# Substitutions in a minibinder against an NlpC/P60 protein

The target was an NlpC/P60 domain-containing protein from Pseudomonadota.

Target sequence: MATASPNSITTSTAITWLMSSPNLSTPSMAQTNKIIELARECLGTPFVHQGRICGVAMDCAGVLVHVLKGLNLPYNDQKGYPCRPYKGLLEKGLSEQPHLQEILLSELSAGDVVLFRIETAPRHLGIYTGENVIHAYKDTGRVIEQSFKPWTSQLKHVYRIVE

Starting binder: MELRVRYERKFKKGTEKYKEALKFIEEKKKEPSFYYTEEGNKLTVSEPLIEYTIEDGEITVRWYEN

This is the structural model for those sequences.
């Protein structure tokens, strides 16, 4: 009978129209720089599943949450997810965020949130810097910044942080 | 092989980060599937080796390269 907190996400369709803004905005250089600055604050933070505390414990979703907090933007932080999210889970969670707007892959820009497929399912998030990705990468056990190029073929979705 | 400290951060009592870290540590200690070792004020979390130490009004976060 565990339907208390997550059901608010599935029943929050009443706010869906607010998240489907028709206006695609190009972020300012100042906003882009702030996003990347916030993400970089977490570099080196140990990877811990469902970690949300920059400098202490972080996972891939946690880096995004840290950025949204630093921008003073509301967000829905869903916890209790498995270490290997099943297909569609991250996409659904991101599509329900009030300040994320899905962008065409061809329009990827610095400051965007990137969702990667590993093997069969999208299950990994990062912040794109224009050349690199900043992410809490389980395989290295910490938040790192690395070249985006090797990840290009695994990119499945792009989301833009909108005010 | 010697373990090398690759990450260290300290958070002083009275800061918001200290409060967040303390709450995190206390919640992790309650997880039944989470292996940890407590020795004095040090909490060691299983792989990778991450240490959370609470001592003299300060929390220290460390992890090591094996």
């Amino acid at each position: 009978m565990a339907t208390a907190s997550p059901n608010s996400i599935t029943t929050s369709t009443a706010i869906t129209w607010l998240m489907s803004s028709p206006n695609l905005s190009t972020p300012s250089m100042a906003q882009t720089n702030k996003i990347i600055e916030l993400a970089r604050e977490c570099l080196g933070t140990p990877f811990v599943h469902q970690g949300r505390i920059c400098g202490v414990a972080m996972d891939c979703a946690g880096v995004l949450v840290h950025v949204l907090k630093g921008l003073n933007l509301p967000y829905n932080d869903q916890k209790g997810y498995p270490c290997r999210p099943y297909k569609g889970l991250l996409e659904k969670g991101l599509s329900e965020q009030p300040h994320l707007q899905e962008i065409l892959l061809s329009e990827l820009s610095a400051g965007d949130v990137v969702l990667f497929r590993i093997e069969t399912a999208p299950r990994h998030l990062g912040i794109y810097t224009g050349e690199n990705v900043i992410h809490a990468y389980k395989d290295t056990g910490r938040v790192i910044e690395q070249s985006f190029k090797p990840w290009t073929s695994q990119l499945k979705h792009v989301y833009r942080i909108v005010e | 092989m010697e373990l090398r400290v690759r990450y260290e951060r300290k958070f002083k009592k009275g800061t918001e980060k200290y409060k967040e870290a303390l709450k995190f540590i206390e919640e992790k200690k309650k997880e039944p599937s989470f292996y940890y070792t407590e020795e004095g004020n040090k909490l060691t979390v299983s792989e990778p080796l991450i240490e959370y130490t609470i001592e003299d009004g300060e929390i220290t976060v460390r992890w090591y390269e094996n």

Every structure and outcome here came from a prediction, and none was measured at the bench.

1. We begin with E20Q+V61K, made in the starting binder, our first reference. Binder E20, in the helix, touched target I53, and V61, in the last strand, touched target V56. Predicted binding was far weaker. The variant could not be placed reliably, perhaps because lysine brought a charge into a nonpolar contact.

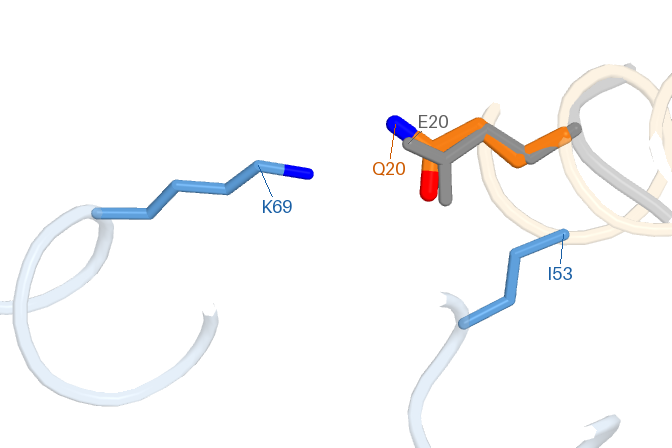
E20Q overlaid on the reference pose near target I53 and K69, with the old side chain gray, the new one orange and target residues blue. Dashes in these pictures mark polar contacts in a single prediction; the discussion ignores those that don't recur across predictions.

2. Y7E+E20R changed E20 again, along with Y7 in the first strand. That tyrosine lay against target G44, T45, P46 and G55 and hydrogen-bonded to the G55 backbone. The variant came out behind in the prediction, its position uncertain. Glutamate probably could not cover this surface as a flat ring did.

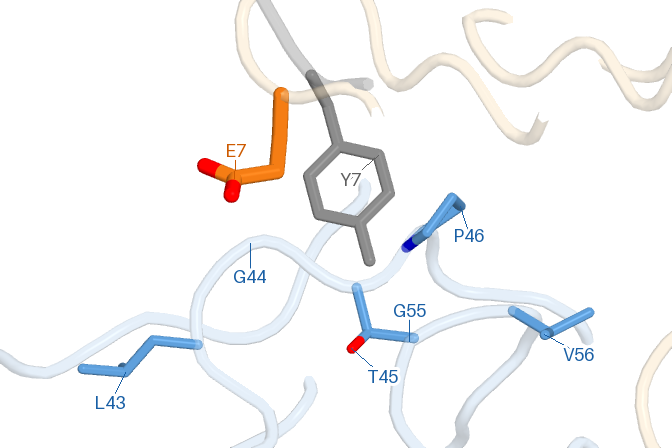
Y7E overlaid on the reference pose, beside target G44, T45, P46 and G55.

3. I50T+Y52A altered the fourth strand, where I50 touched target P46, and Y52 both touched target V56 and hydrogen-bonded to its backbone. The pair was predicted to destabilize the complex greatly. No dependable arrangement emerged, plausibly because the smaller residues gave up both nonpolar surface and that bond.

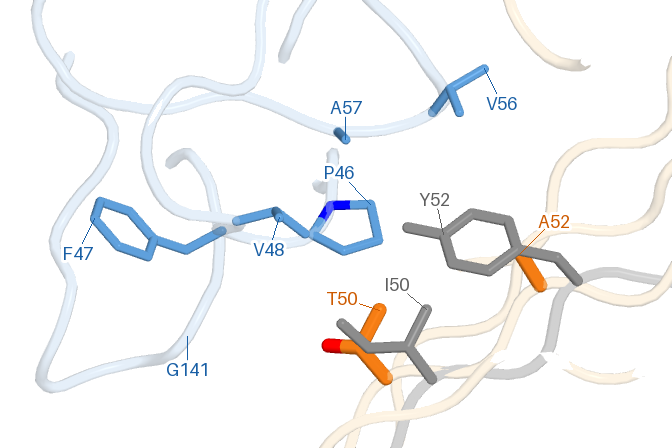
I50T+Y52A overlaid on the reference pose, near target P46 and V56.

4. Y7S+A21M replaced the ring over target G44 to P46 and a helix alanine facing target V56. This variant fell far behind in the prediction and had no clear placement. Serine may have left a gap, or methionine may have crowded the valine.

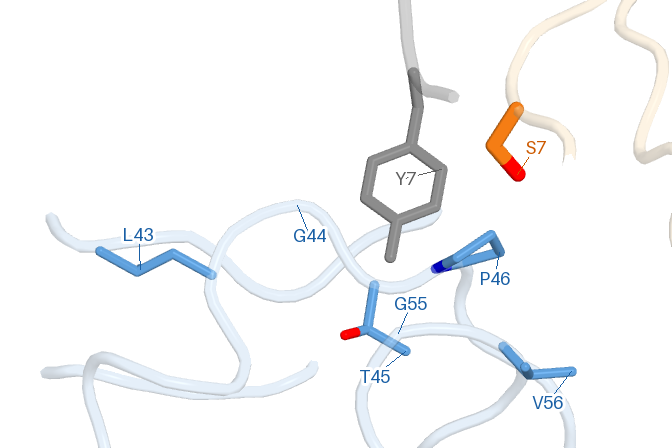
Y7S with target G44, T45, P46 and G55.

5. In F11H+Y52T, two aromatic neighbors of target V56 changed, of which F11, in the first strand, also touched target G55. Predicted binding was much weaker. The new contacts could not be trusted, but smaller, more polar residues would likely enclose the valine poorly.

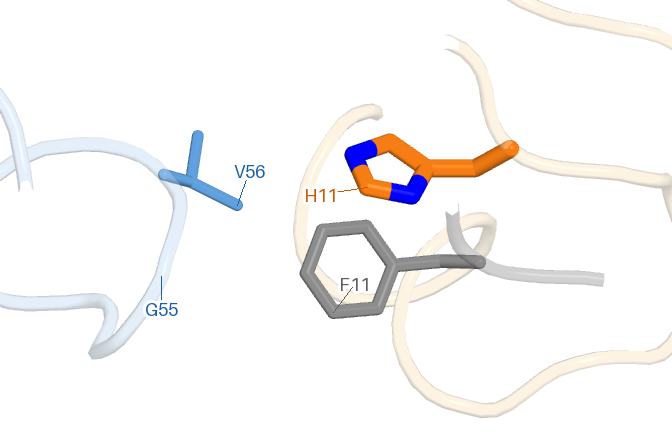
F11H with target G55 and V56.

6. Y7M+V61M put methionines in place of the ring on target G44 to P46 and the valine against target V56. The prediction put it far behind, with no settled pose. Nonpolar character alone was apparently insufficient, and shape or the tyrosine's hydrogen bond may have mattered.

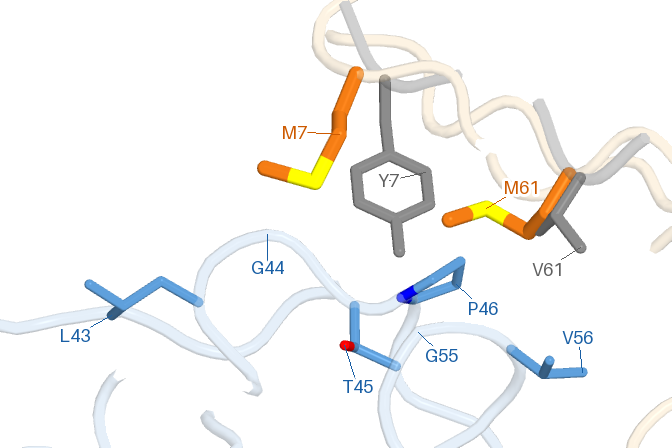
Y7M+V61M overlaid on the reference pose, near target P46, G55 and V56.

7. Y7M+F24E paired that same tyrosine substitution with one in the helix, where F24 touched target V48, I53, V56 and A57. A large destabilization was predicted, and the binder's position was unresolved. A carboxylate probably suited this hydrophobic patch badly, though losing Y7 could also account for the result.

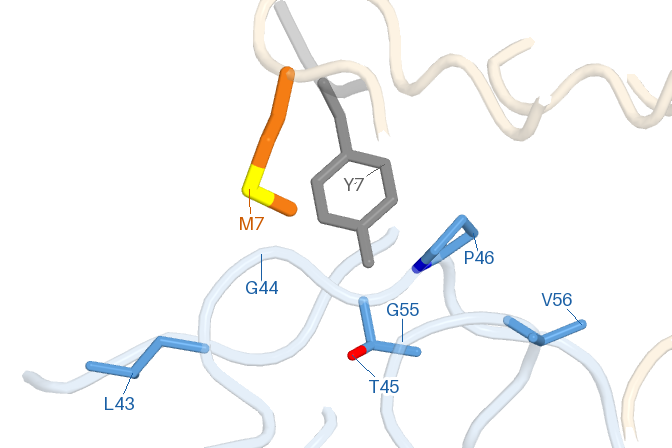
Y7M overlaid on the reference pose, beside target G44, P46 and G55.

8. Next came K28I+I50Y. In the helix, K28 only grazed target V48 and H49, while I50 rested on target P46. The variant came out ahead in the prediction and became the reference. Y50 kept the proline contact, I28 had no lasting partner, and binder F34 now met target V48. Added nonpolar packing may have helped, but neither substitution was tested alone.

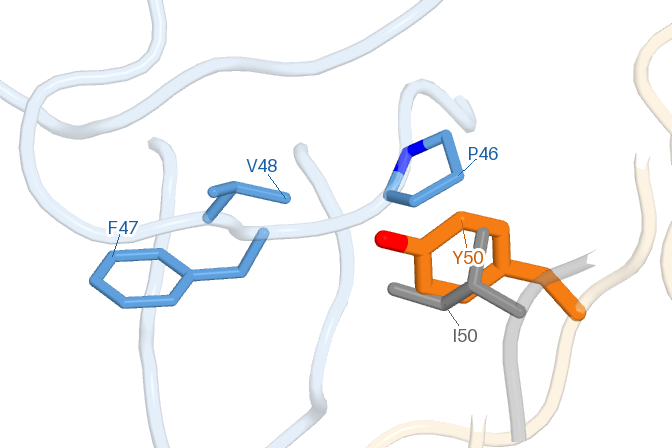
I50Y with target P46, F47 and V48.

9. F11N+P48Q+W63K reached across the interface. F11 touched target G55 and V56, loop residue P48 touched target G141, and W63, in the last strand, leaned on target R142 and hydrogen-bonded to the target G44 backbone. Predicted binding dropped sharply, leaving no credible pose. Losing two aromatic side chains, or placing lysine near arginine, could explain it.

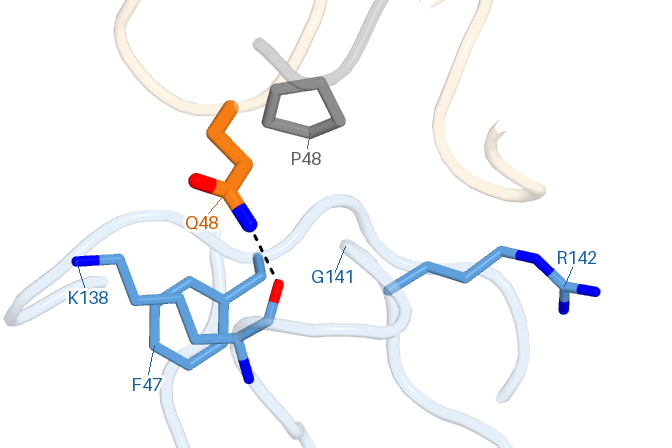
P48Q with target F47, K138, G141 and R142.

10. K17R+E20P+Y50H changed two helix residues touching target I53 and the ring on target P46. K17 also hydrogen-bonded to the target C54 backbone. Predicted binding was essentially unchanged, so the reference stayed. R17 kept both interactions and also lay against C54, H50 still met P46, and P20 only brushed I53. Binder F34 and P48 lost their contacts. The preserved interactions may have been enough, or gains and losses may have canceled.

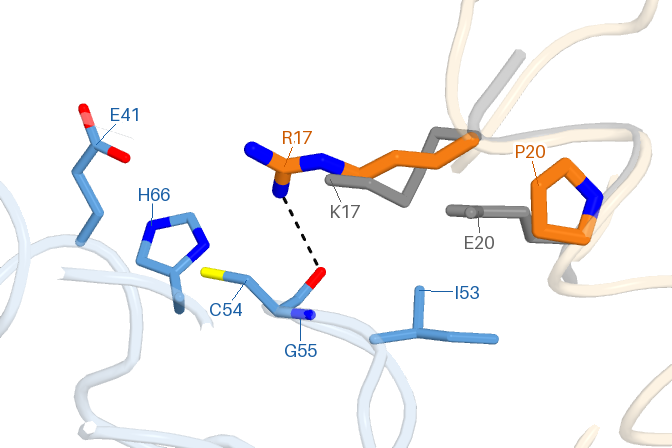
K17R+E20P with target I53, C54 and G55.

11. F11L+P48A+V61A trimmed three side chains: F11 on target G55 and V56, P48 on target G141, and V61 on target P46 and V56. It was predicted to destabilize the complex severely. No reliable placement remained, which suggests that size mattered even among nonpolar residues.

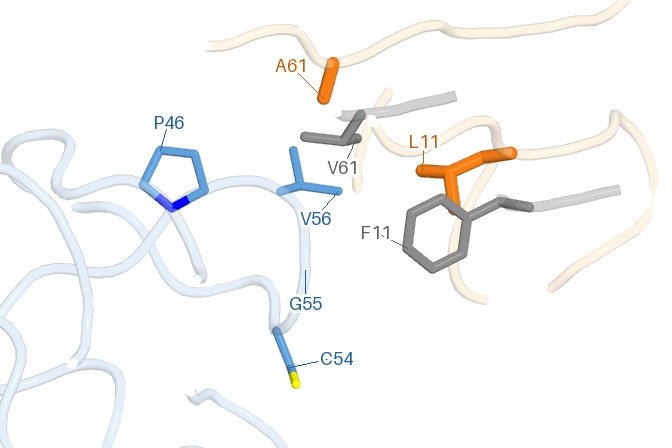
F11L+V61A with target P46, G55 and V56.

12. R9K+S46N involved two strand residues, with R9 skimming target E41, L43 and G55, and binder S46 making no consistent contact. The variant landed far behind in the prediction, without a trustworthy pose. Those sparse contacts did not explain the loss.

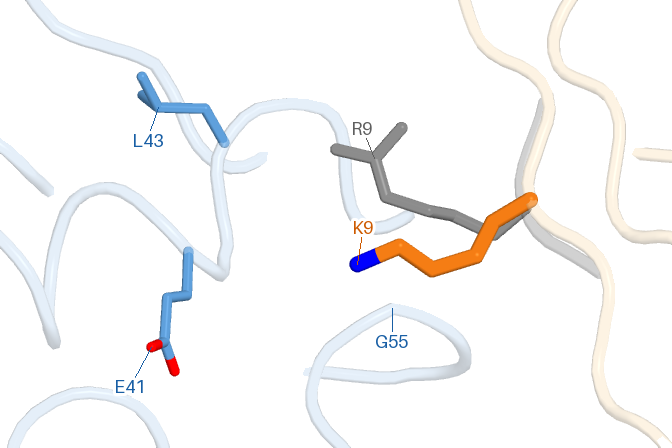
R9K overlaid on the reference pose, near target E41, L43 and G55.

13. E20G+L49V changed the helix residue on target I53 and a loop residue whose backbone hydrogen-bonded to target R142. Predicted binding was far weaker, and the arrangement was uncertain. Glycine may have loosened the helix, or the branched valine may have shifted the loop.

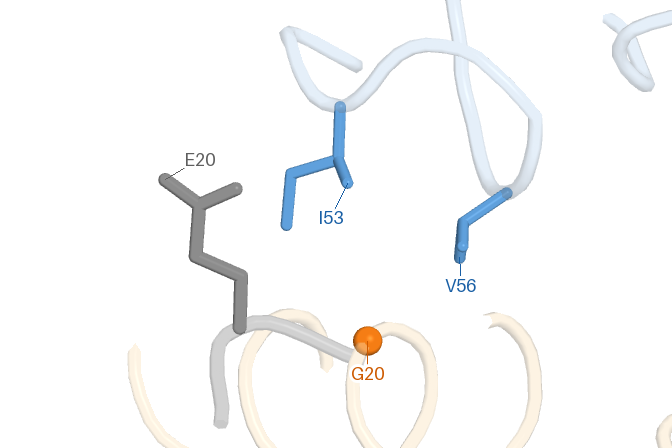
E20G with target I53 and V56.

14. I28K+F34W+W63Q followed. I28 had no regular partner, loop residue F34 touched target V48, and W63 bridged target G44 and R142. The combination was predicted to stabilize the complex and became the reference. Q63 touched target P46 and hydrogen-bonded to the target G141 backbone, while K28 grazed V48 and W34 held no steady contact. Binder R6 now bonded to the target T140 backbone and lay against R142, despite their like charges. Binder K17, P48 and V61 lost their packing against target I53, G141 and P46, respectively. The new hydrogen bonds may have outweighed these losses, though no single substitution could be credited.

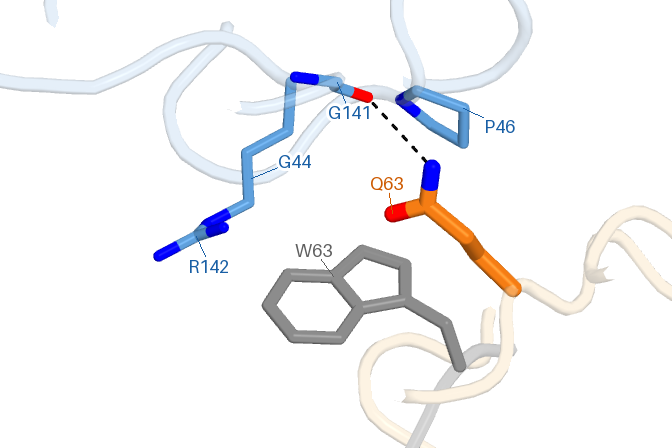
W63Q with target G44, P46, G141 and R142.

15. E20W+Q63M replaced the glutamate on target I53 and the glutamine engaging target P46 and G141. The prediction left it far behind, with no dependable placement. Methionine could not make the glutamine's hydrogen bond, and tryptophan may have been too bulky, so either could have been responsible.

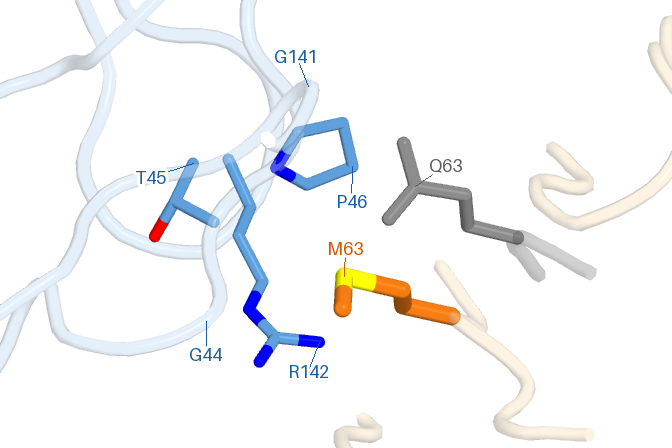
Q63M with target P46, G141 and R142.

16. N41D+Y50I altered a loop residue with no steady target contact and restored isoleucine at 50. By now, Y50 touched target P46, F47 and V48 and hydrogen-bonded to the F47 backbone. Predicted binding was stronger, making this the reference. I50 touched only P46 and D41 found no partner, but binder W34 gained target V48 and binder V61 regained P46. In this setting the smaller residue may have let its neighbors settle closer, although the added charge could also have contributed.

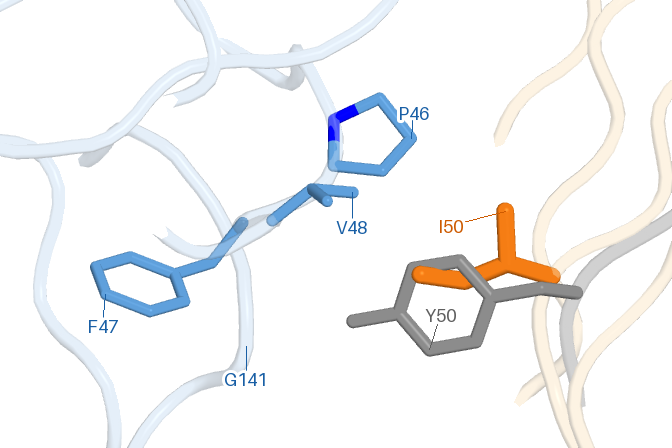
Y50I with target P46, F47 and V48.

17. F11L+Y52H changed the phenylalanine on target G55 and V56 and the tyrosine that touched and hydrogen-bonded to V56. A large loss of binding was predicted. H52 kept the backbone bond but lost the packing, L11 only brushed V56, and binder R9 came against G55. The hydrogen bond apparently could not make up for poorer coverage of the valine.

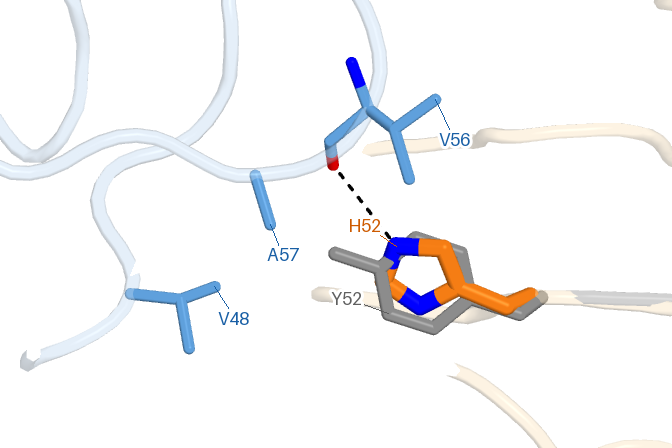
Y52H with target V48, V56 and A57.

The best design was variant 16, which came out far ahead of the starting binder in the prediction. Positions 28 and 50 had reverted, leaving F34W+N41D+W63Q as the net change.

Final binder: MELRVRYERKFKKGTEKYKEALKFIEEKKKEPSWYYTEEGDKLTVSEPLIEYTIEDGEITVRQYEN

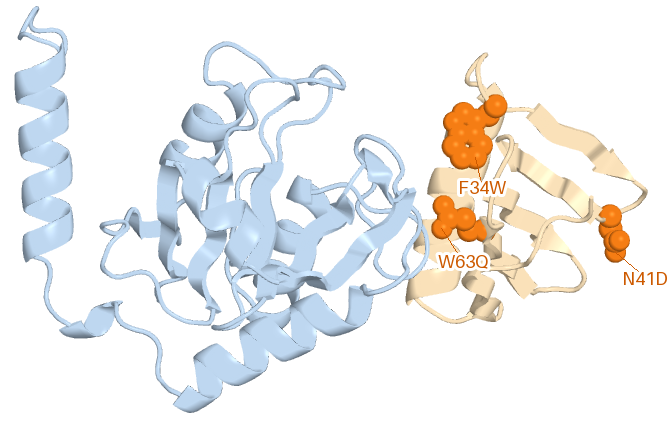
The final complex, with the target pale blue, the binder pale orange and the side chains of F34W+N41D+W63Q as orange spheres.

So what did this target want? The predictions favored a close nonpolar enclosure of target V56, built from aromatic binder residues F11, F24 and Y52, a small A21 and a valine at 61. They also favored hydrogen bonds to the target backbone, from binder Y7 to G55, K17 to C54, Y52 to V56, Q63 to G141 and R6 to T140. Binder I50 covered target P46 and W34 met target V48, although position 50 also accepted rings and position 17 accepted arginine in the combinations tried.

The predictions disfavored variants that replaced the binder's rings at 7, 11, 24 or 52, changed V61, or brought charge into the hydrophobic patch. Since substitutions always came in groups, these preferences are inferences about each position.